Client: The target is methyltransferase-like protein 21D from Mortierellaceae, possibly a single domain of it.

Target sequence: MDHIDLSSREYDFNKSSIEPLEIYEDPSGLFSTSSTSKRTLNILELGSGTGLVGLAIARMLSAAGVIARIVLTDKANVLPLLQRNMEKNHARGVELEARVLDWEAVSGIKAKATEKASNDSEEAKTSSIEAVSATGTESTAATQPVTTIAAPSTDDLVSTEWDLVILSDCIWFPALYAPLTGTLTRLLKPGSTSQLIVAFEKRNFSEEMEFFAALGKSFTFRDVKPEEQDPNYQSDDIFLFLCQRRP

Starting nanobody: QVQLVESGGGLAKPGGSLRLSCVATGTIDSILYAGWYRQAPGKDRELVAEIFSSGSTKYADSVKGRFTISRDDAKNAVYLQMSDLKSEDTAVYYCNIFALVREGGETTLGEYWGQGTRVTVSS

Modelled complex:
């Protein structure tokens, strides 16, 4: 819940006493050394929210001398705050970009209807509009933009071979599990060396288990052991998984 | 198959002690979370104590200072040391484990419950 409340939080690590996020040790070794080639790491974050996690990672990479590009993504309504926080938080050697990325749009999979799911209400609205003013106008629900911001293409994000994809605290709503896992399978392709890190706070293990059952069809995963994590920054309810796309 | 084997229940006098054990059998890669729950007759099951992979523990207010949860990952075991037992502690105690499990060469996530072990505290 606090992760979604973006209106009251701005971060400026250069002017603030907010400590860097130290929860994300480098369990995969992706951050550990500048390679001998000094190539740029490509990093994508899904559901960035305020950008706290992605910006903390940028600061850590900068301190380690790692050259990286980090693309922070969320839905259109989140982007103004995310962009503002990103612009206040520079990291030498790390290129930052904020983008819209909608899981339903990328996956082509709609969220499951909730218990209040009213399949009838959506269809009834479309039908009644067509019936009353049906003078040749088809239902435009499929072509209707759902955002107040133009929906730019994400084809370049899907075609990029990411070194790391980060999903932090994004498995709150079981209705979104299918669009989310569909998005992940498009971003991380079979046979690639891309890594996925999933971090989540325990809320309801039976629901979270459903997500990992769906994810496990396309990904292998292991937990990140406590000795692989910063001992001074351990939360009782935070779990970390390192995931890899199945061949 | 993963199975939880609970033991250590029984009859105790007020002020006494018991130690509950929960051993997970099967091909467990890691226990991510373990908890002890209890259910008195006619009541809902309630959390008593929990322990995370970090070693961090949490307790219900009614048992703080009297009960200690611990784990032994080498044995895939979780323990509940109960001291200063009270009649209100009378219940069936259930072990709950959330774990990565290897089965047939695949790793999966699973939630497991024991069958329960009875604790009776009476004078």
């Amino acid at each position: 819940m606090d992760h979604i409340d973006l209106s009251s939080r701005e971060y400026d690590f250069n002017k603030s006493s907010i400590e860097p996020l130290e929860i994300y040790e480098d369990p995969s070794g992706l951050f550990s050394t500048s390679s001998t080639s000094k190539r740029t790491l490509n990093i994508l974050e899904l559901g960035s929210g305020t950008g706290l996690v992605g910006l903390a990672i940028a600061r850590m990479l900068s301190a380690a001398g790692v050259i990286a590009r980090i693309v922070l993504t969320d839905k259109a309504n989140v982007l103004p705050l995310l962009q503002r926080n990103m612009e206040k938080n520079h990291a030498r050697g790390v290129e930052l970009e904020a983008r819209v990325l909608d899981w339903e749009a990328v996956s082509g999979i709609k969220a499951k209807a909730t218990e209040k799911a009213s399949n009838d209400s959506e269809e009834a609205k479309t039908s009644s509009i067509e019936a009353v003013s049906a003078t040749g106008t088809e239902s435009t629900a499929a072509t209707q933009p759902v955002t107040t911001i133009a929906a730019p293409s994400t084809d370049d994000l899907v075609s990029t071979e990411w070194d790391l994809v980060i999903l932090s605290d994004c498995i709150w709503f079981p209705a979104l599990y299918a669009p989310l896992t569909g998005t992940l399978t498009r971003l991380l392709k079979p046979g690639s060396t891309s890594q996925l890190i999933v971090a989540f706070e325990k809320r309801n293990f039976s629901e979270e288990m459903e997500f990992f059952a769906a994810l496990g069809k396309s990904f292998t995963f292991r937990d990140v052991k406590p000795e692989e994590q910063d001992p001074n920054y351990q939360s009782d309810d935070i779990f970390l998984f390192l995931c890899q796309r199945r061949p | 198959q993963v199975q939880l084997v609970e033991s250590g229940g029984g009859l105790a006098k007020p002020g006494g002690s018991l130690r509950l054990s929960c051993v997970a059998t099967g091909t467990i890669d890691s226990i991510l979370y373990a908890g002890w729950y209890r259910q008195a007759p006619g009541k809902d099951r309630e959390l008593v104590a929990e322990i995370f992979s970090s070693g961090s523990t949490k307790y219900a207010d009614s048992v703080k200072g009297r009960f200690t949860i611990s784990r032994d990952d080498a044995k895939n075991a979780v323990y509940l040391q109960m001291s200063d037992l009270k009649s209100e502690d009378t219940a069936v105690y259930y072990c709950n484990i959330f774990a990565l499990v290897r089965e047939g060469g695949e790793t999966t996530l699973g939630e497991y419950w024991g069958q329960g072990t009875r604790v009776t505290v009476s004078s």

Consultant: Every structure and outcome here is a computational prediction, and none comes from an assay.

Client: Numbering each chain sequentially, tell me whether L109P in the binder's CDR3 leaves predicted binding better or worse than at the start.

Consultant: Better. L109 lies against the target's helical M209 and F212. Proline keeps that contact and also meets the target's strand residues F221 and F241. Its compact ring probably suits this hydrophobic patch and may steady the loop. Elsewhere, binder F98 reaches target F200 and binder S54 gains a hydrogen bond to target D236, though binder F52 leaves target D237. This variant becomes the incumbent, the design to beat.

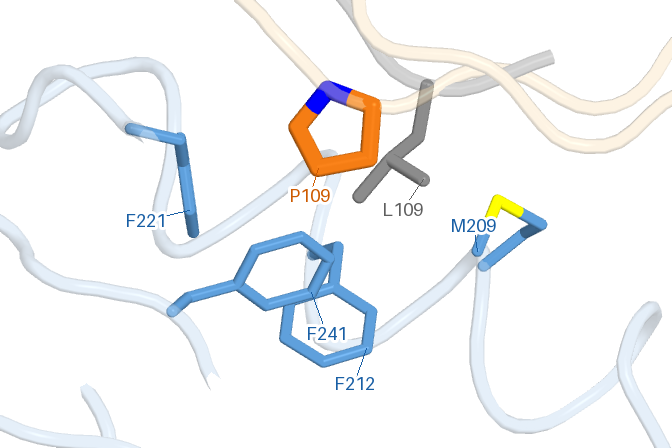
L109P beside target M209, F212, F221 and F241, with the old side chain gray, the new one orange and target residues blue. Throughout, dashed lines are the polar contacts of just the one model drawn; only those that persist from model to model count as bonds in the text.

Client: If S30G in CDR1 were the only difference from the incumbent, would predicted binding remain the same?

Consultant: Yes, about the same. Serine hydrogen-bonds to target D223, while glycine makes no lasting contact. The bond seems to add little, perhaps because water can replace it. S30 stays.

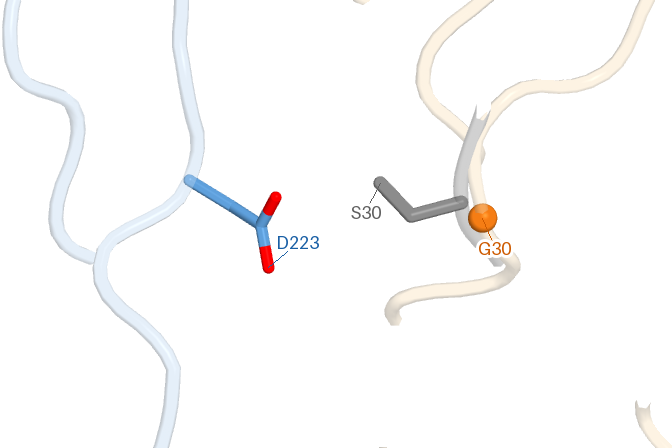
S30G beside target D223.

Client: Classify the predicted effect of E106Y, in CDR3, as increased, decreased or unchanged binding.

Consultant: Greatly increased. Glutamate forms a salt bridge with target R246. Tyrosine gives that up and rests against the target's T220, R246 and P247, where a broad ring may bury more surface. Next door, binder T107 gains a backbone hydrogen bond to target T220 while losing a bond to the backbone of F221, and binder T108 meets target G216 and F221. E106Y is carried forward.

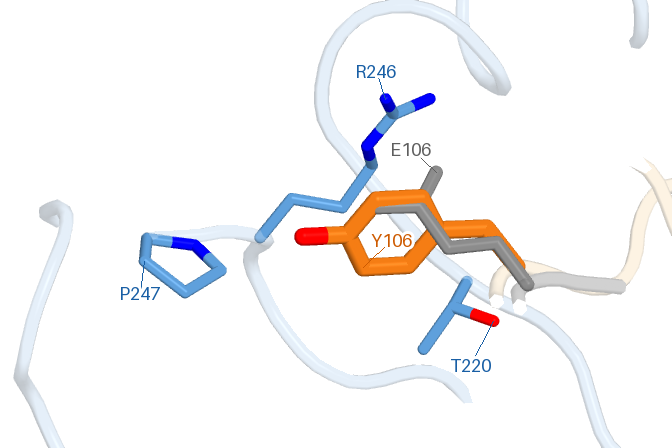
E106Y with target T220, R246 and P247.

Client: In what direction, if any, would L100Y+Y106K, both in CDR3, move predicted binding?

Consultant: Sharply downward. In the incumbent, L100 sits against target R222, D223 and F241, and Y106 covers target T220, R246 and P247. The variant cannot be placed reliably, so its contacts are unknown. Tyrosine may crowd the leucine's site, and lysine may be repelled by R246, but neither can be singled out. The incumbent stands.

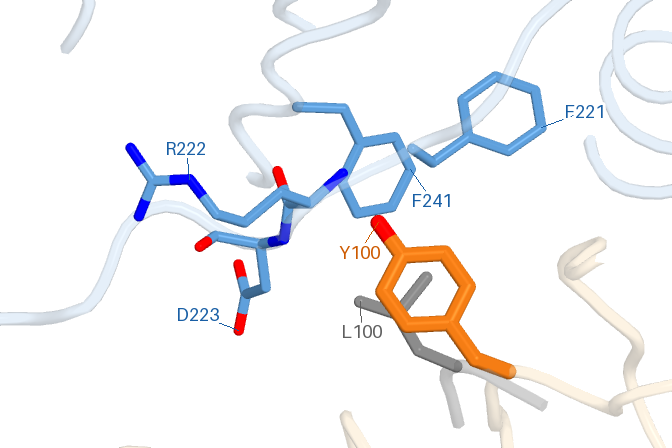
L100Y with target F221, R222, D223 and F241.

Client: Would the S53V variant, altered in CDR2, be expected to bind better or worse than the incumbent?

Consultant: Neither; about the same. Serine only grazes target P226, and valine makes fuller nonpolar contact with it. That extra contact seems too peripheral to matter, and S53 is kept.

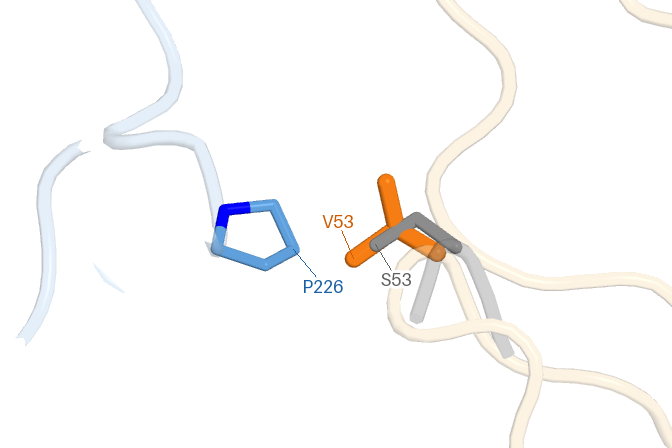
S53V next to target P226.

Client: Tell me whether S53I+P109A leaves modelled binding better or worse.

Consultant: Much worse. Isoleucine meets target P226, as valine does. Alanine touches target M209 but gives up the proline's contacts with F212, F221 and F241. Binder Y33 and F98 also lose target F239 and F200, respectively. I suspect the loss of proline, given its earlier benefit, although the larger isoleucine could contribute. Neither substitution is kept.

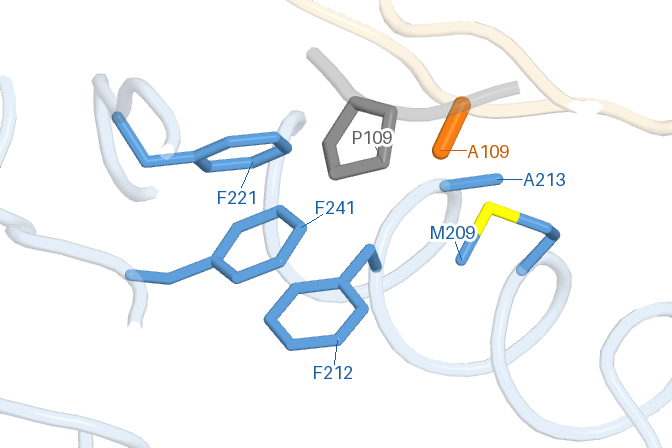
P109A with target M209, F212, A213, F221 and F241.

Client: With T108V in CDR3 as the only difference, would predicted binding hold steady?

Consultant: Yes, roughly. Threonine touches target G216 and F221. The similarly shaped valine keeps G216, while binder T107 picks up the contact with F221. The hydroxyl appears dispensable, and the incumbent is unchanged.

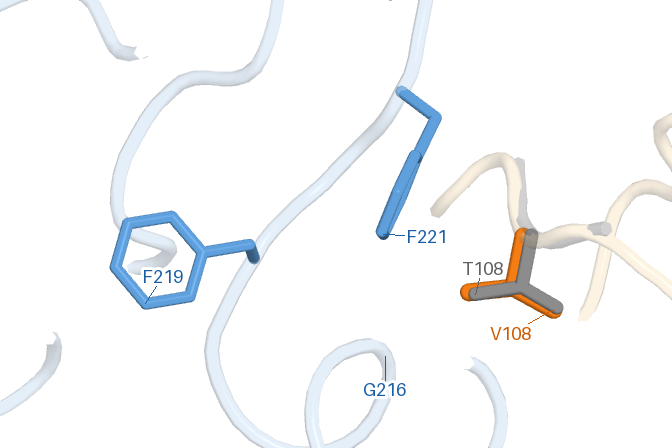
T108V near target G216, F219 and F221.

Client: How would you classify the predicted effect of N96Y+E111V, at either end of CDR3?

Consultant: Binding is greatly decreased. N96 only brushes target F205, while E111 lies against target F205 and M209 and hydrogen-bonds to the backbone of S206. No dependable arrangement emerges for the variant. A bulky tyrosine might disturb the base of the loop, and valine cannot make that side-chain bond, but their effects are not separable. Both are dropped.

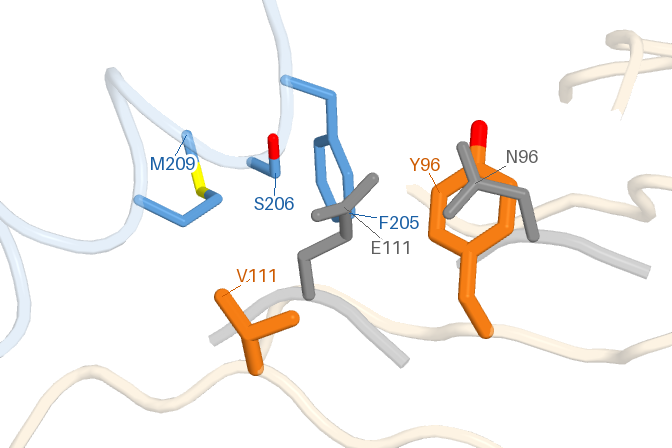
E111V and N96Y with target F205, S206 and M209.

Client: Which way, if any, does Y33T in CDR1 move predicted binding?

Consultant: It stays about where it is. Tyrosine contacts target K202, F205 and F239, whereas threonine just skims F239. Binder T108 also loses its hold on target G216 and F221. However, binder E50 gains a salt bridge with target K202, which may offset these losses. The substitution is not adopted.

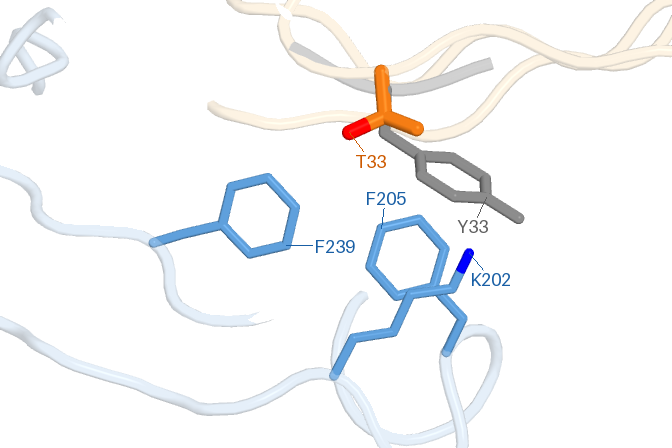
Y33T with target K202, F205 and F239.

Client: Is the Y33L+T107A variant predicted to bind better or worse than the incumbent?

Consultant: Better. Leucine keeps the tyrosine's contacts with target K202, F205 and F239. Alanine preserves the hydrogen bonds to target T220 and F221, which use the binder's backbone. Binder T108 loosens, and binder D29 no longer sits close to the like-charged target D223. Leucine may fit more comfortably, and less repulsion may help, but neither substitution can take the credit alone. This variant is the new incumbent.

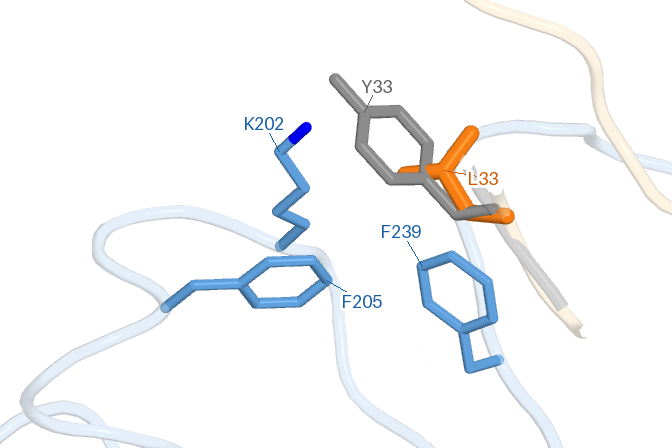
Y33L with target K202, F205 and F239.

Client: Does L32F in CDR1 leave predicted binding better or worse?

Consultant: Far worse. Phenylalanine meets the same target residues as leucine, D223, F239 and F241, but binder L100 loses its contacts with D223 and F241. The two leucines share this surface, so the larger ring probably pushes its neighbor away. L32 stays.

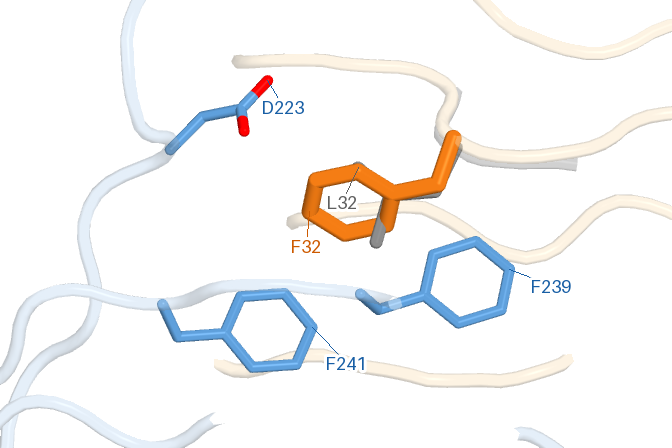
L32F against target D223, F239 and F241.

Client: If L100F+G110K in CDR3 were the only difference, would computed binding remain the same?

Consultant: No, it would fall steeply. Phenylalanine keeps the leucine's contacts with target F221, D223 and F241 but loses R222. Glycine is just within reach of target M209, and lysine finds no stable partner. Binder S30, L33 and F98 lose contacts too. Crowding at 100 would fit the L100Y+Y106K result, but replacing glycine could also strain the loop. The incumbent remains.

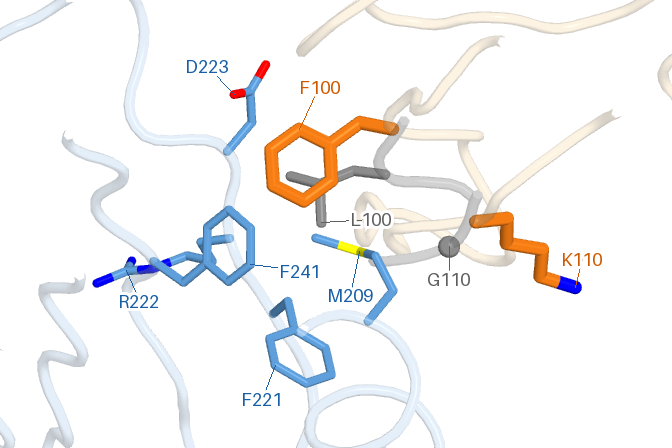
L100F and G110K with target M209, F221, R222, D223 and F241.

Client: Classify predicted binding with A107W in CDR3: increased, decreased or unchanged?

Consultant: Decreased. The backbone hydrogen bonds to target T220 and F221 persist, and binder D29 even gains a salt bridge with target K225, so the contacts do not explain the drop. Tryptophan adds bulk without finding a new partner. A107 is retained.

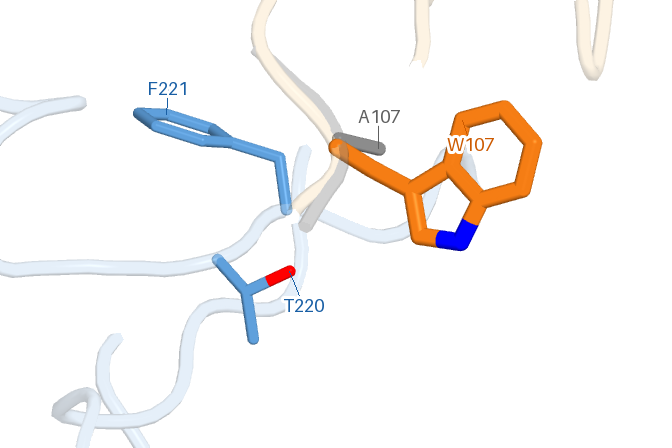
A107W alongside target T220 and F221.

Client: In what direction would T108V move predicted binding in the present incumbent?

Consultant: Neither up nor down to speak of. Threonine now makes only glancing contact with target F212, G216 and F221, and valine settles against G216. As before, the difference between these side chains seems unimportant, and T108 stays.

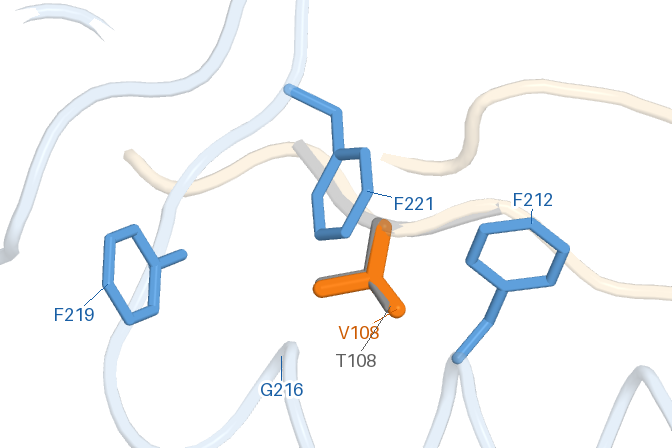
T108V near target F212, G216, F219 and F221.

Client: Would the F98H+T108S variant, changed in CDR3, be expected to bind better or worse?

Consultant: Worse. F98 nestles among the target's F200, F205, M209, F239 and F241, and the smaller, more polar histidine keeps only F205 and M209. Binder L32 and L33 lose target F239, and binder L100 loses target F241. Serine at 108 touches target G216. Weaker hydrophobic packing around 98 is the likelier cause, though serine is not tested alone. Neither is carried forward.

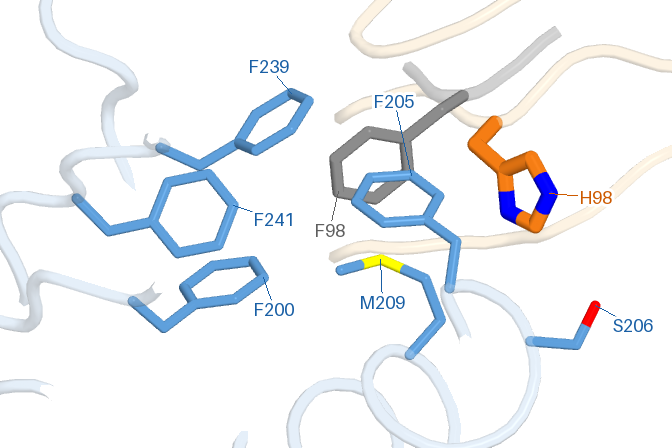
F98H with target F200, F205, S206, M209, F239 and F241.

Client: Tell me whether S54Q in CDR2 makes modelled binding better or worse.

Consultant: Neither; it looks about equal. Glutamine keeps the serine's hydrogen bond to target D236 and extends to P226, while binder L33 slips off target F205. Either polar side chain seems adequate beside this acidic loop. S54 remains.

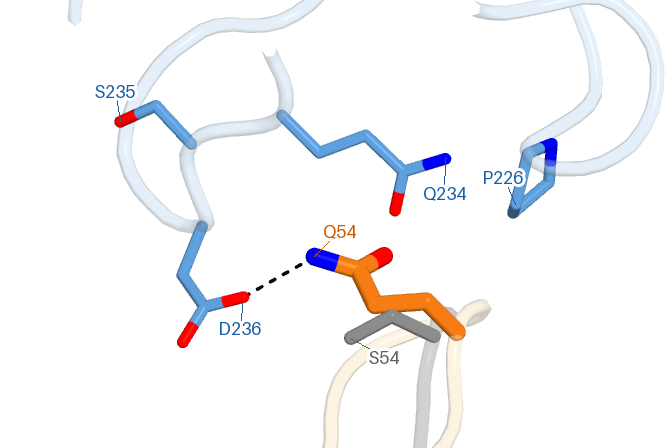
S54Q with target P226, Q234, S235 and D236.

Client: If E111L in CDR3 were the only difference, would predicted binding stay the same?

Consultant: Yes, essentially. Both side chains lie against target F205 and M209, suggesting that the glutamate's carbon chain matters more here than its charge. The incumbent keeps E111.

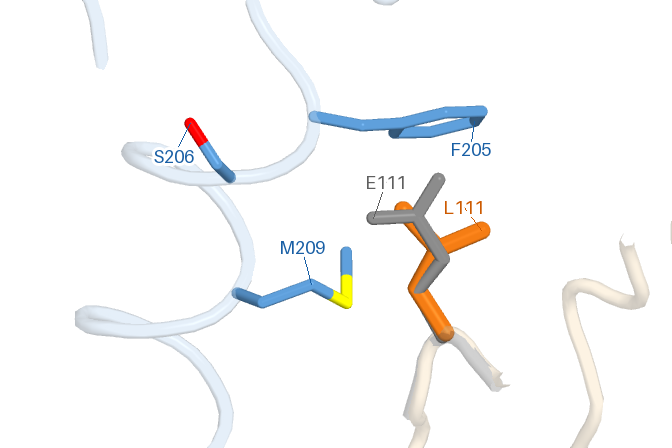
E111L with target F205, S206 and M209.

Client: Which design is best overall?

Consultant: The one carrying Y33L+E106Y+T107A+L109P. It is predicted to bind far better than the start, and its interface is modelled with confidence.

Final sequence: QVQLVESGGGLAKPGGSLRLSCVATGTIDSILLAGWYRQAPGKDRELVAEIFSSGSTKYADSVKGRFTISRDDAKNAVYLQMSDLKSEDTAVYYCNIFALVREGGYATPGEYWGQGTRVTVSS

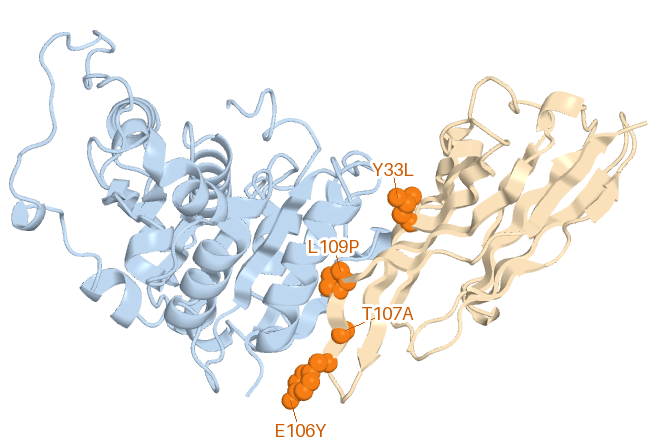
The whole final complex, with the target pale blue, the binder pale orange and side chains that differ from the start as orange spheres.

Client: What does this target want from a binder?

Consultant: The predictions favor well-fitted hydrophobic side chains across the target's F200, F205, M209, F212, F221, F239 and F241. On the binder, that means phenylalanine at 98, proline at 109 and leucines at 32 and 100. Leucine also suits 33, though its benefit appears only together with T107A. At 106, tyrosine against target T220, R246 and P247 is strongly preferred to glutamate and its salt bridge. Position 107 holds the target's strand at T220 and F221 through its backbone, and a small side chain suffices.

Around this core, the final model has salt bridges from binder E50 and K58 to target K202 and D237, respectively, though neither is tested directly. Binder serines hydrogen-bond to target D223 and D236. The single substitutions at binder positions 30, 53, 54, 108 and 111 make little predicted difference.

The predictions argue against phenylalanine at 32 and tryptophan at 107. On the less certain evidence of paired substitutions, they also disfavor aromatic rings at 100, histidine at 98 and alanine at 109, and suggest caution with tyrosine at 96, valine at 111 and lysine at 106 or 110.